# Editing a minibinder against thioredoxin

The target is thioredoxin from Bacillales.

Target sequence: MQSIKNEETFYEFINSGDPVIVKFHADWCPDCRRMDMFIDDIMAEYNQFKWYDVNKDELPALAEKYDVMGIPSLLVFKDGEKIAHLHSANAKTPEQVTEFLGSL

Starting binder sequence: SNSFEEKLQYFEYLITYYFYEAVQRIRKNGIKINFKMWDIIFKRMDELIEKAKELLKTKPVEEVEEIIEKEYEEWLEKVLN

Structure prediction before any mutation:
């Protein structure tokens, strides 16, 4: 999963024309580590999306702009617009994440 | 020194690290983890986090670490064998 390190790159990727998923995370995050246990299998299954991650503490303005309150969160973008948001409370198991992605 | 909440956060971080390592070892053994197996793994992880919370009420961090590590290793041995 490619890490986004600045806002210019973020806006370039969400406007690429591909459907994009951005995982917001932070260091020292047990729930982020929980997701990291299973997310690679899901990325392989849902490879029609371009997957990126953003460290909330490195790019706090993005987290504020897109209402990322808890971590990890998955945000789905199409043509520069956020079209879906999986909040951290609902991102605890691979079944929860796959149900979310299957509903898109 | 450290508050109860800081100690609990430390164990949440430590135990999730243990289970991250357990998943890597299960995969290195060529085992694909289905939804049922994920439920088993996360249920055990959450049980150990809760146990650490209870033990911390009466025991120092080092003693709780030893207990949690032992129970983790015993669980993982059963999973791999």
């Amino acid at each position: 999963m490619q890490s986004i390190k600045n806002e210019e790159t973020f806006y370039e990727f969400i406007n690429s024309g591909d459907p994009v998923i951005v995982k917001f995370h932070a260091d020292w995050c047990p729930d982020c580590r929980r997701m990291d246990m299973f997310i690679d299998d899901i990325m392989a299954e849902y490879n029609q999306f371009k997957w990126y991650d953003v460290n909330k503490d490195e790019l706090p303005a993005l987290a504020e702009k897109y209402d990322v309150m808890g971590i990890p969160s998955l945000l789905v973008f199409k043509d520069g617009e956020k079209i879906a948001h999986l909040h951290s409370a609902n991102a605890k198991t691979p079944e929860q994440v796959t149900e979310f992605l299957g509903s898109l | 020194s450290n508050s109860f909440e800081e100690k609990l956060q430390y164990f949440e971080y430590l135990i999730t690290y243990y289970f991250y390592e357990a998943v890597q070892r299960i995969r290195k053994n060529g085992i694909k983890i289905n939804f049922k197996m994920w439920d088993i793994i996360f249920k055990r992880m959450d049980e150990l986090i809760e146990k650490a919370k209870e033990l911390l009420k009466t025991k120092p961090v080092e003693e709780v670490e030893e207990i949690i590590e032992k129970e983790y290793e015993e669980w993982l041995e059963k999973v791999l064998n």

All structures and binding outcomes here are predictions from modelled complexes, not measurements.

Round 1. Against the starting design, our first template, E12K+M45I likely ties on binding. Binder Lys12 rests on target Pro30 just as Glu12 does, suggesting that charge matters little there. Binder position 45 stays hydrophobic but trades target Arg34 for Met37. The template is unchanged.

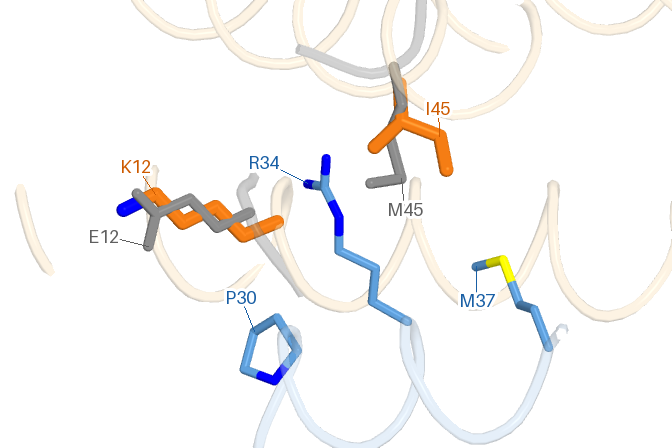
M45I and E12K beside target Pro30, Arg34 and Met37, with old side chains gray, new ones orange and target residues blue. Dashes in these pictures mark polar contacts in a single prediction; some don't hold up in repeat predictions, and the text doesn't count them.

Round 2. If the binder takes on Y13R+F42V, its engagement with the target will likely be severely impaired. The model finds no reliable placement for it. In the template, Tyr13 touches target Trp28 and hydrogen-bonds to Arg33, while Phe42 covers target Arg34, Met37 and Phe38. An arginine at 13 might repel the target's Arg33, but the two edits cannot be separated.

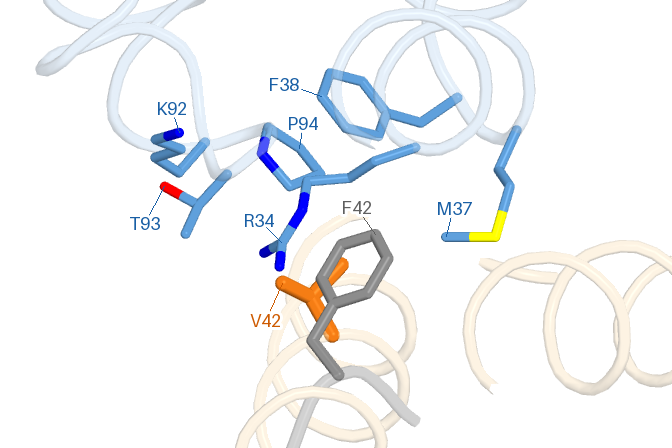
F42V beside target Arg34, Met37 and Phe38.

Round 3. Carrying T16A+Y17E, the binder forms a predicted interaction stronger than the template's. Its Ala16 keeps threonine's contacts with target Pro30 and Arg33. Its Glu17 lies against Arg33, as the tyrosine did, and adds a salt bridge, although binder Tyr13 lets go of that arginine. Charge pairing is a plausible source of the gain, but the smaller alanine may contribute. Both edits enter the template.

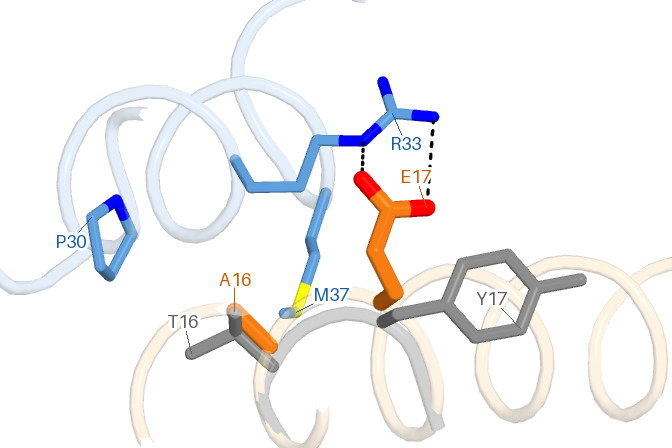
T16A and Y17E beside target Pro30, Arg33 and Met37.

Round 4. Against the template, E12Y+E17D+F42Q likely loses on binding by a wide margin. Binder Tyr12 adds a hydrogen bond to target Asp31, and the shorter Asp17 keeps the salt bridge to target Arg33 without packing against it. Binder Gln42 only grazes the site that phenylalanine filled. The new hydrogen bond probably cannot repay the lost packing.

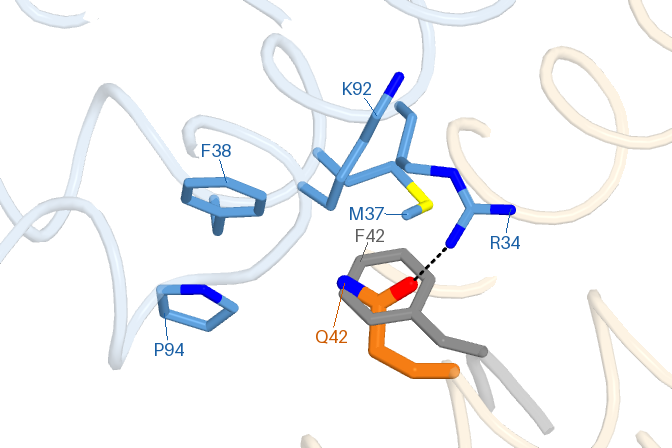
F42Q beside target Arg34, Met37, Phe38, Lys92 and Pro94.

Round 5. With F19Y+F42A, the binder's engagement will likely be badly impaired. Binder Tyr19 still meets target Met37, but Ala42 makes no lasting contact. A lone methyl group probably leaves the hydrophobic surface around target Met37 and Phe38 poorly covered, though the added hydroxyl at 19 could also carry a cost.

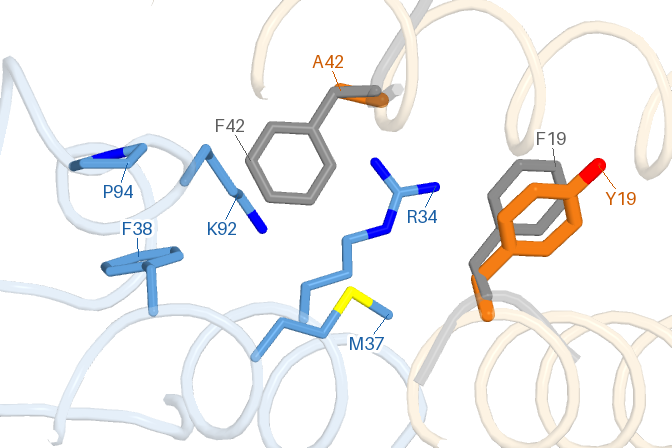
F42A and F19Y beside target Arg34, Met37 and Phe38.

Round 6. Carrying V23A+F35Y+F42S, the binder forms a much weaker predicted interaction than the template does. Its Ala23 still touches target Met37, and its Tyr35 adds a hydrogen bond to target Thr98. Binder Ser42 hydrogen-bonds to target Arg34 in place of phenylalanine's broad packing, and binder Phe19 slips off Met37. Again, polar contacts seem a poor exchange for nonpolar coverage.

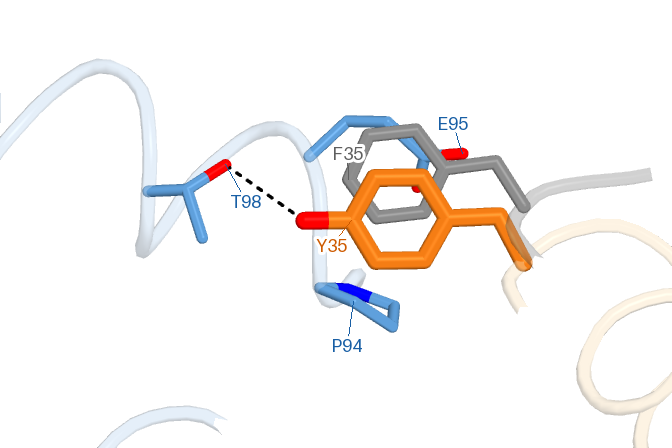
F35Y beside target Pro94, Glu95 and Thr98.

Round 7. E12M+Y20F+D46R likely ties with the template on binding. Binder Met12 stays on target Pro30, and Phe20 keeps tyrosine's contacts with target Arg33, Asp36 and Met37, so the hydroxyl looks dispensable. Binder Arg46 replaces a salt bridge to target Arg34 with a like charge nearby. Either that bridge adds little or the other edits offset its loss. The template stays.

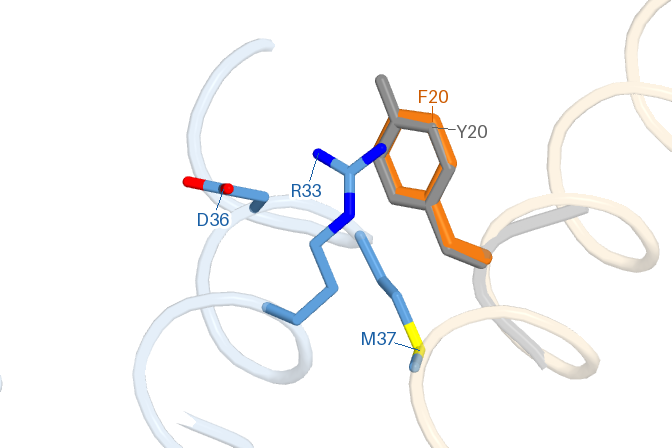
Y20F beside target Arg33, Asp36 and Met37.

Round 8. If the binder takes on V23I+F42M, its engagement will likely be greatly impaired. The contacts do not explain this: binder Ile23 still meets target Met37, and Met42 touches the same target residues as phenylalanine. Keeping the same neighbours need not mean keeping the same fit.

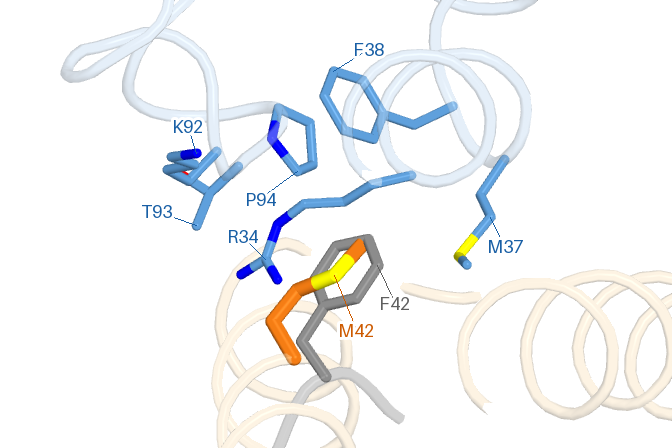
F42M beside target Arg34, Met37 and Phe38.

Round 9. With E17D+R27N+W38N, the predicted interaction is far weaker than the template's, and the binder has no dependable docked position. The edits remove binder Arg27, which pairs with target Asp41 and bonds to the Met37 backbone, and binder Trp38, which spans target Met37, Phe38 and Pro94. Short, neutral asparagine probably replaces neither. Binder Asp17 kept its salt bridge in round 4, making it a lesser suspect.

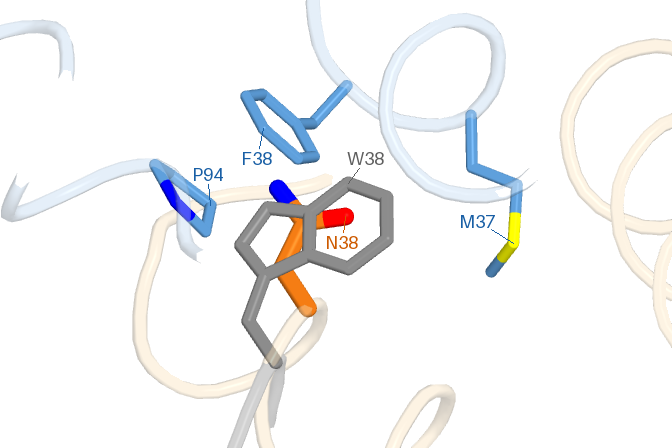
W38N beside target Met37, Phe38 and Pro94.

Round 10. Against the template, F42W+M45D likely loses heavily on binding. Binder Trp42 reaches target Thr93 and Pro94 but leaves Arg34, while binder Asp45 swaps methionine's packing on Arg34 for a salt bridge. The larger ring may fit poorly, or a charge may be costly so close to the hydrophobic patch.

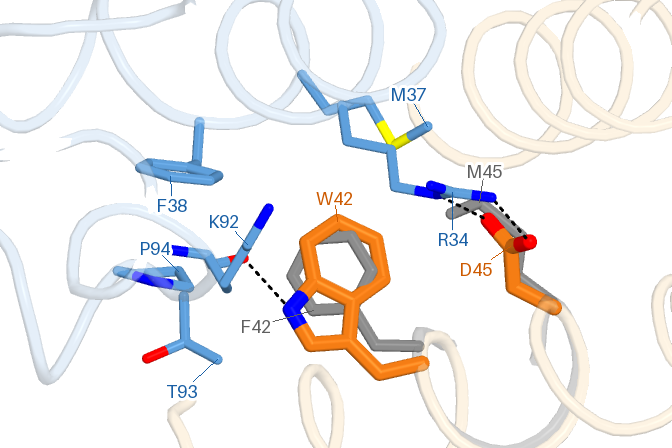
F42W and M45D beside target Arg34, Met37, Phe38, Thr93 and Pro94.

Round 11. If the binder takes on Y20N+N29H+F42L, its engagement will likely be enhanced. Where tyrosine only packed, binder Asn20 also hydrogen-bonds to the backbone of target Arg33 and Met37. Binder Leu42 sits against target Arg34, Met37 and Thr93, giving up Phe38, and position 29 remains out of contact. Elsewhere, binder Gln9, Tyr13 and Met45 gain packing, while Ala16 leaves target Pro30 and Arg27 loses its backbone bond. The smaller side chains may let the helices settle differently, though no single edit can claim the gain. All three join the template.

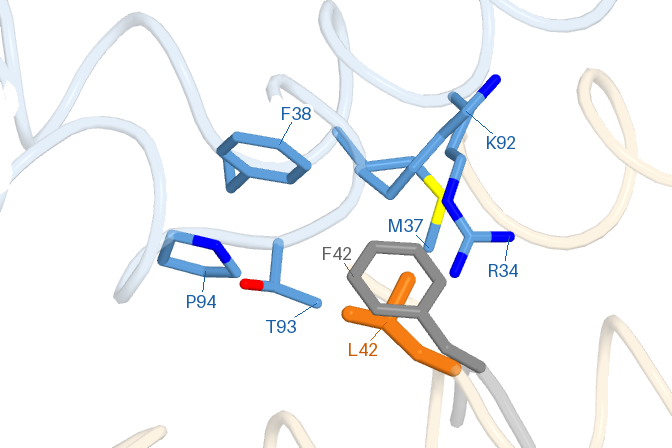
F42L beside target Arg34, Met37, Phe38 and Thr93.

Round 12. Carrying I41L+L42N+D46F, the binder forms a far weaker predicted interaction, with no convincing arrangement on the target. The template's Ile41 only brushes target Met37, but its Leu42 packs there and its Asp46 pairs with target Arg34. Since round 7 tolerates losing that pair, the polar asparagine at 42 is the likelier culprit.

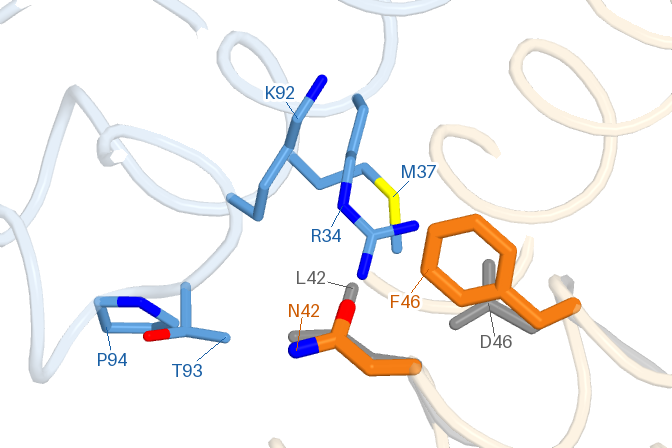
L42N and D46F, overlaid on the template's pose, beside target Arg34, Met37 and Thr93.

Round 13. Against the template, Q9M+L42V likely ties on binding. Binder Met9 has only a light hold on target Pro30, and Val42 skims the residues that leucine packed against. Binder Ile41 now presses on target Met37, perhaps compensating. Valine is thus tolerated here, which suggests that the loss in round 2 depended on Y13R or on the older template. Neither edit is kept.

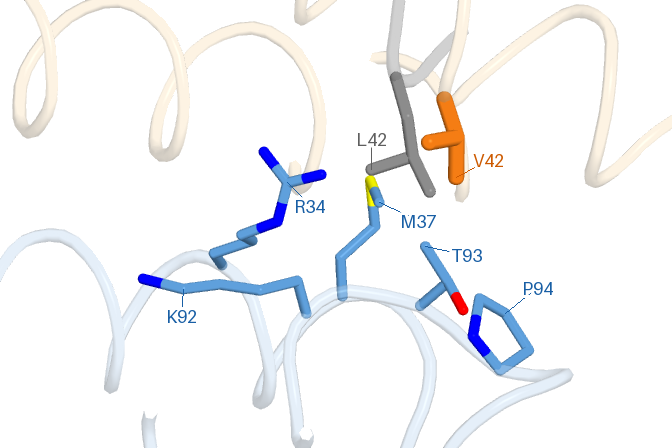
L42V beside target Arg34, Met37, Thr93 and Pro94.

Round 14. With F19V+M45F, engagement will likely be sharply impaired. Binder Val19 still touches target Met37, and Phe45 retains target Arg34 and Met37. Farther away, binder Gln9 and Tyr13 lose target Pro30, and Tyr13 also leaves target Cys29. Shrinking one side chain while enlarging the other may tilt the binder off that end of the site.

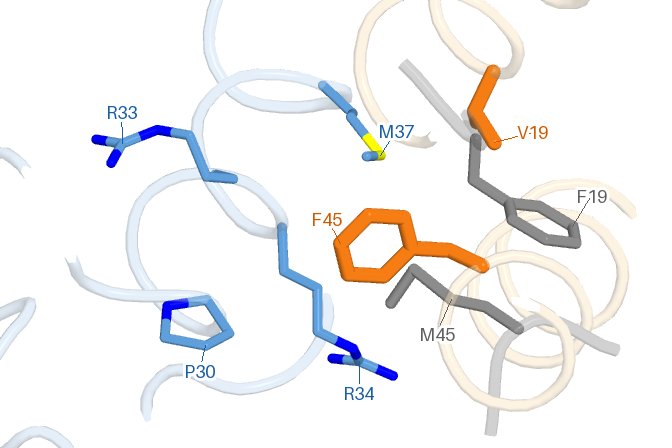
M45F and F19V beside target Pro30, Arg33, Arg34 and Met37.

Round 15. Carrying A16L+V23S+M45E, the binder forms a predicted interaction much weaker than the template's, and its placement becomes uncertain. Leucine adds bulk where binder Ala16 meets target Arg33. The other edits make two of the binder's contacts with target Met37 polar or charged. Crowding and lost hydrophobic cover are both plausible causes.

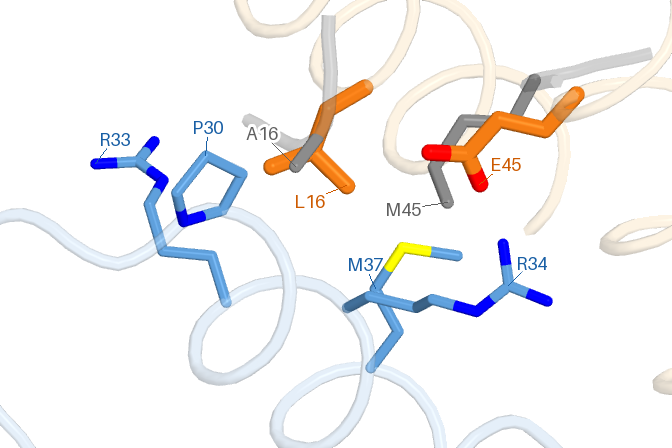
A16L and M45E beside target Pro30, Arg33, Arg34 and Met37.

Round 16. Against the template, F19L+F35A+L42Y likely loses badly on binding. No trustworthy complex emerges. The binder gives up the rings that touch target Met37 and Glu95, and puts a large, hydroxyl-tipped ring in place of its compact Leu42. Any of these could spoil the fit.

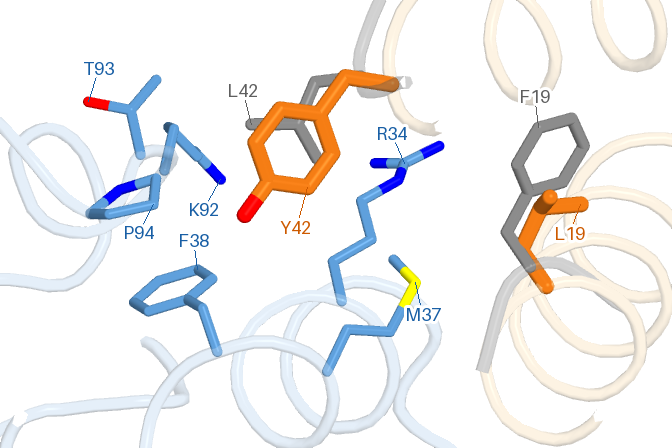
L42Y and F19L beside target Arg34, Met37 and Thr93.

Round 17. If the binder takes on E12I+E17P+L42F, its engagement will likely be greatly impaired. Binder Ile12 keeps target Pro30 and Phe42 regains target Phe38, but Pro17 loses glutamate's now faint contact with target Arg33. Binder Asn20 also loses its bond to the Arg33 backbone, and Gln9 and Tyr13 leave Pro30. Proline lacks the backbone hydrogen that a helix needs, so it may distort the first helix.

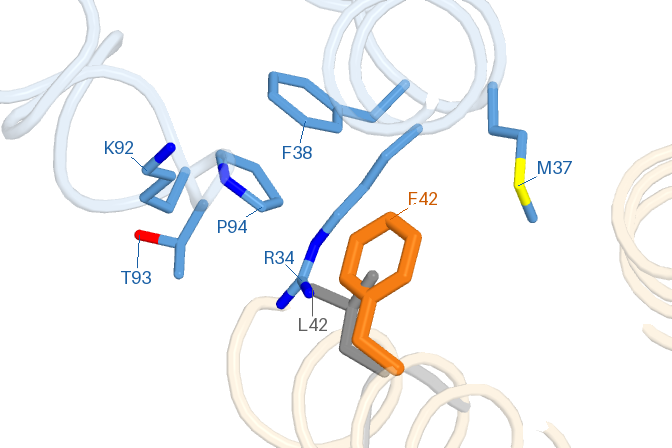
L42F beside target Arg34, Met37, Phe38 and Pro94.

Round 18. Carrying Y13F+F35L, the binder forms a predicted interaction that roughly matches the template's. Its Phe13 covers target Trp28, Cys29, Pro30 and Arg33 just as tyrosine does, so the ring appears sufficient. Its Leu35 leaves target Glu95 and only grazes Pro94, suggesting a peripheral role. The template stands.

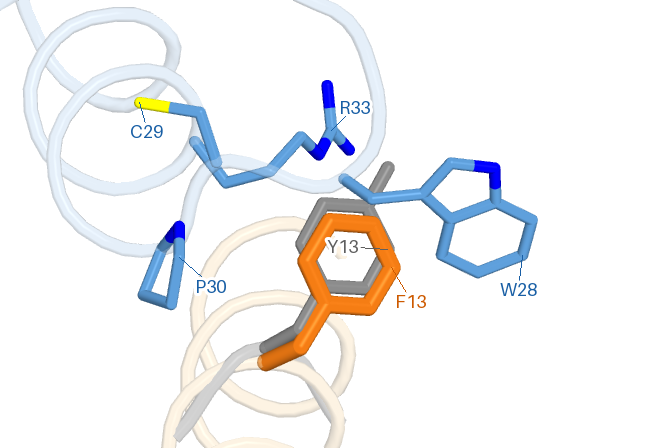
Y13F beside target Trp28, Cys29, Pro30 and Arg33.

The best design is the template from round 11, which carries T16A+Y17E+Y20N+N29H+F42L. It has a confidently modelled interface and is predicted to bind far better than the starting design.

Final binder sequence: SNSFEEKLQYFEYLIAEYFNEAVQRIRKHGIKINFKMWDIILKRMDELIEKAKELLKTKPVEEVEEIIEKEYEEWLEKVLN

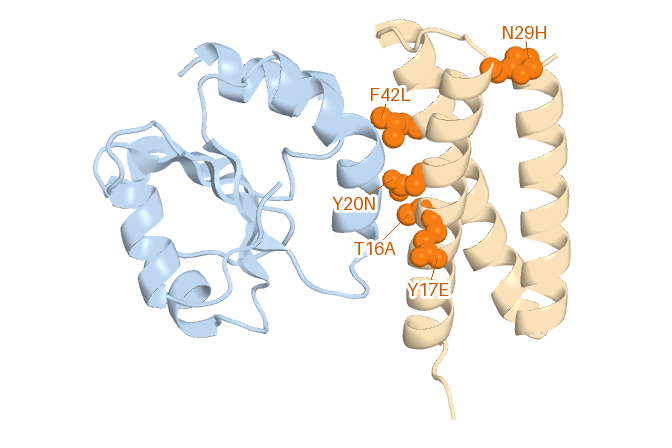
The final complex, with the target pale blue, the binder pale orange and side chains that differ from the start as orange spheres.

The predictions favor a binder that surrounds target Met37 with hydrophobic side chains: Phe19, Val23, Trp38, Leu42 and Met45, with Trp38 also covering target Phe38 and Pro94. Position 42 does best with leucine, and valine or phenylalanine serves in some settings. Along the first helix, the favored binder has an aromatic ring at 13 over target Trp28 to Pro30, a small residue at 16, glutamate at 17 near target Arg33, and asparagine at 20 bonding to the target's backbone. Binder Arg27 and Asp46 pair with target Asp41 and Arg34, though the second pair appears replaceable. Binder positions 9, 12 and 35 accept some variation.

The predictions disfavor polar, tiny or oversized residues at binder position 42, acids at 45, proline within the first helix, and giving up Trp38 and Arg27 together. Because every round combines edits, these preferences are inferences. The recurring one is that an extra hydrogen bond or salt bridge does not make up for disturbed packing around target Met37.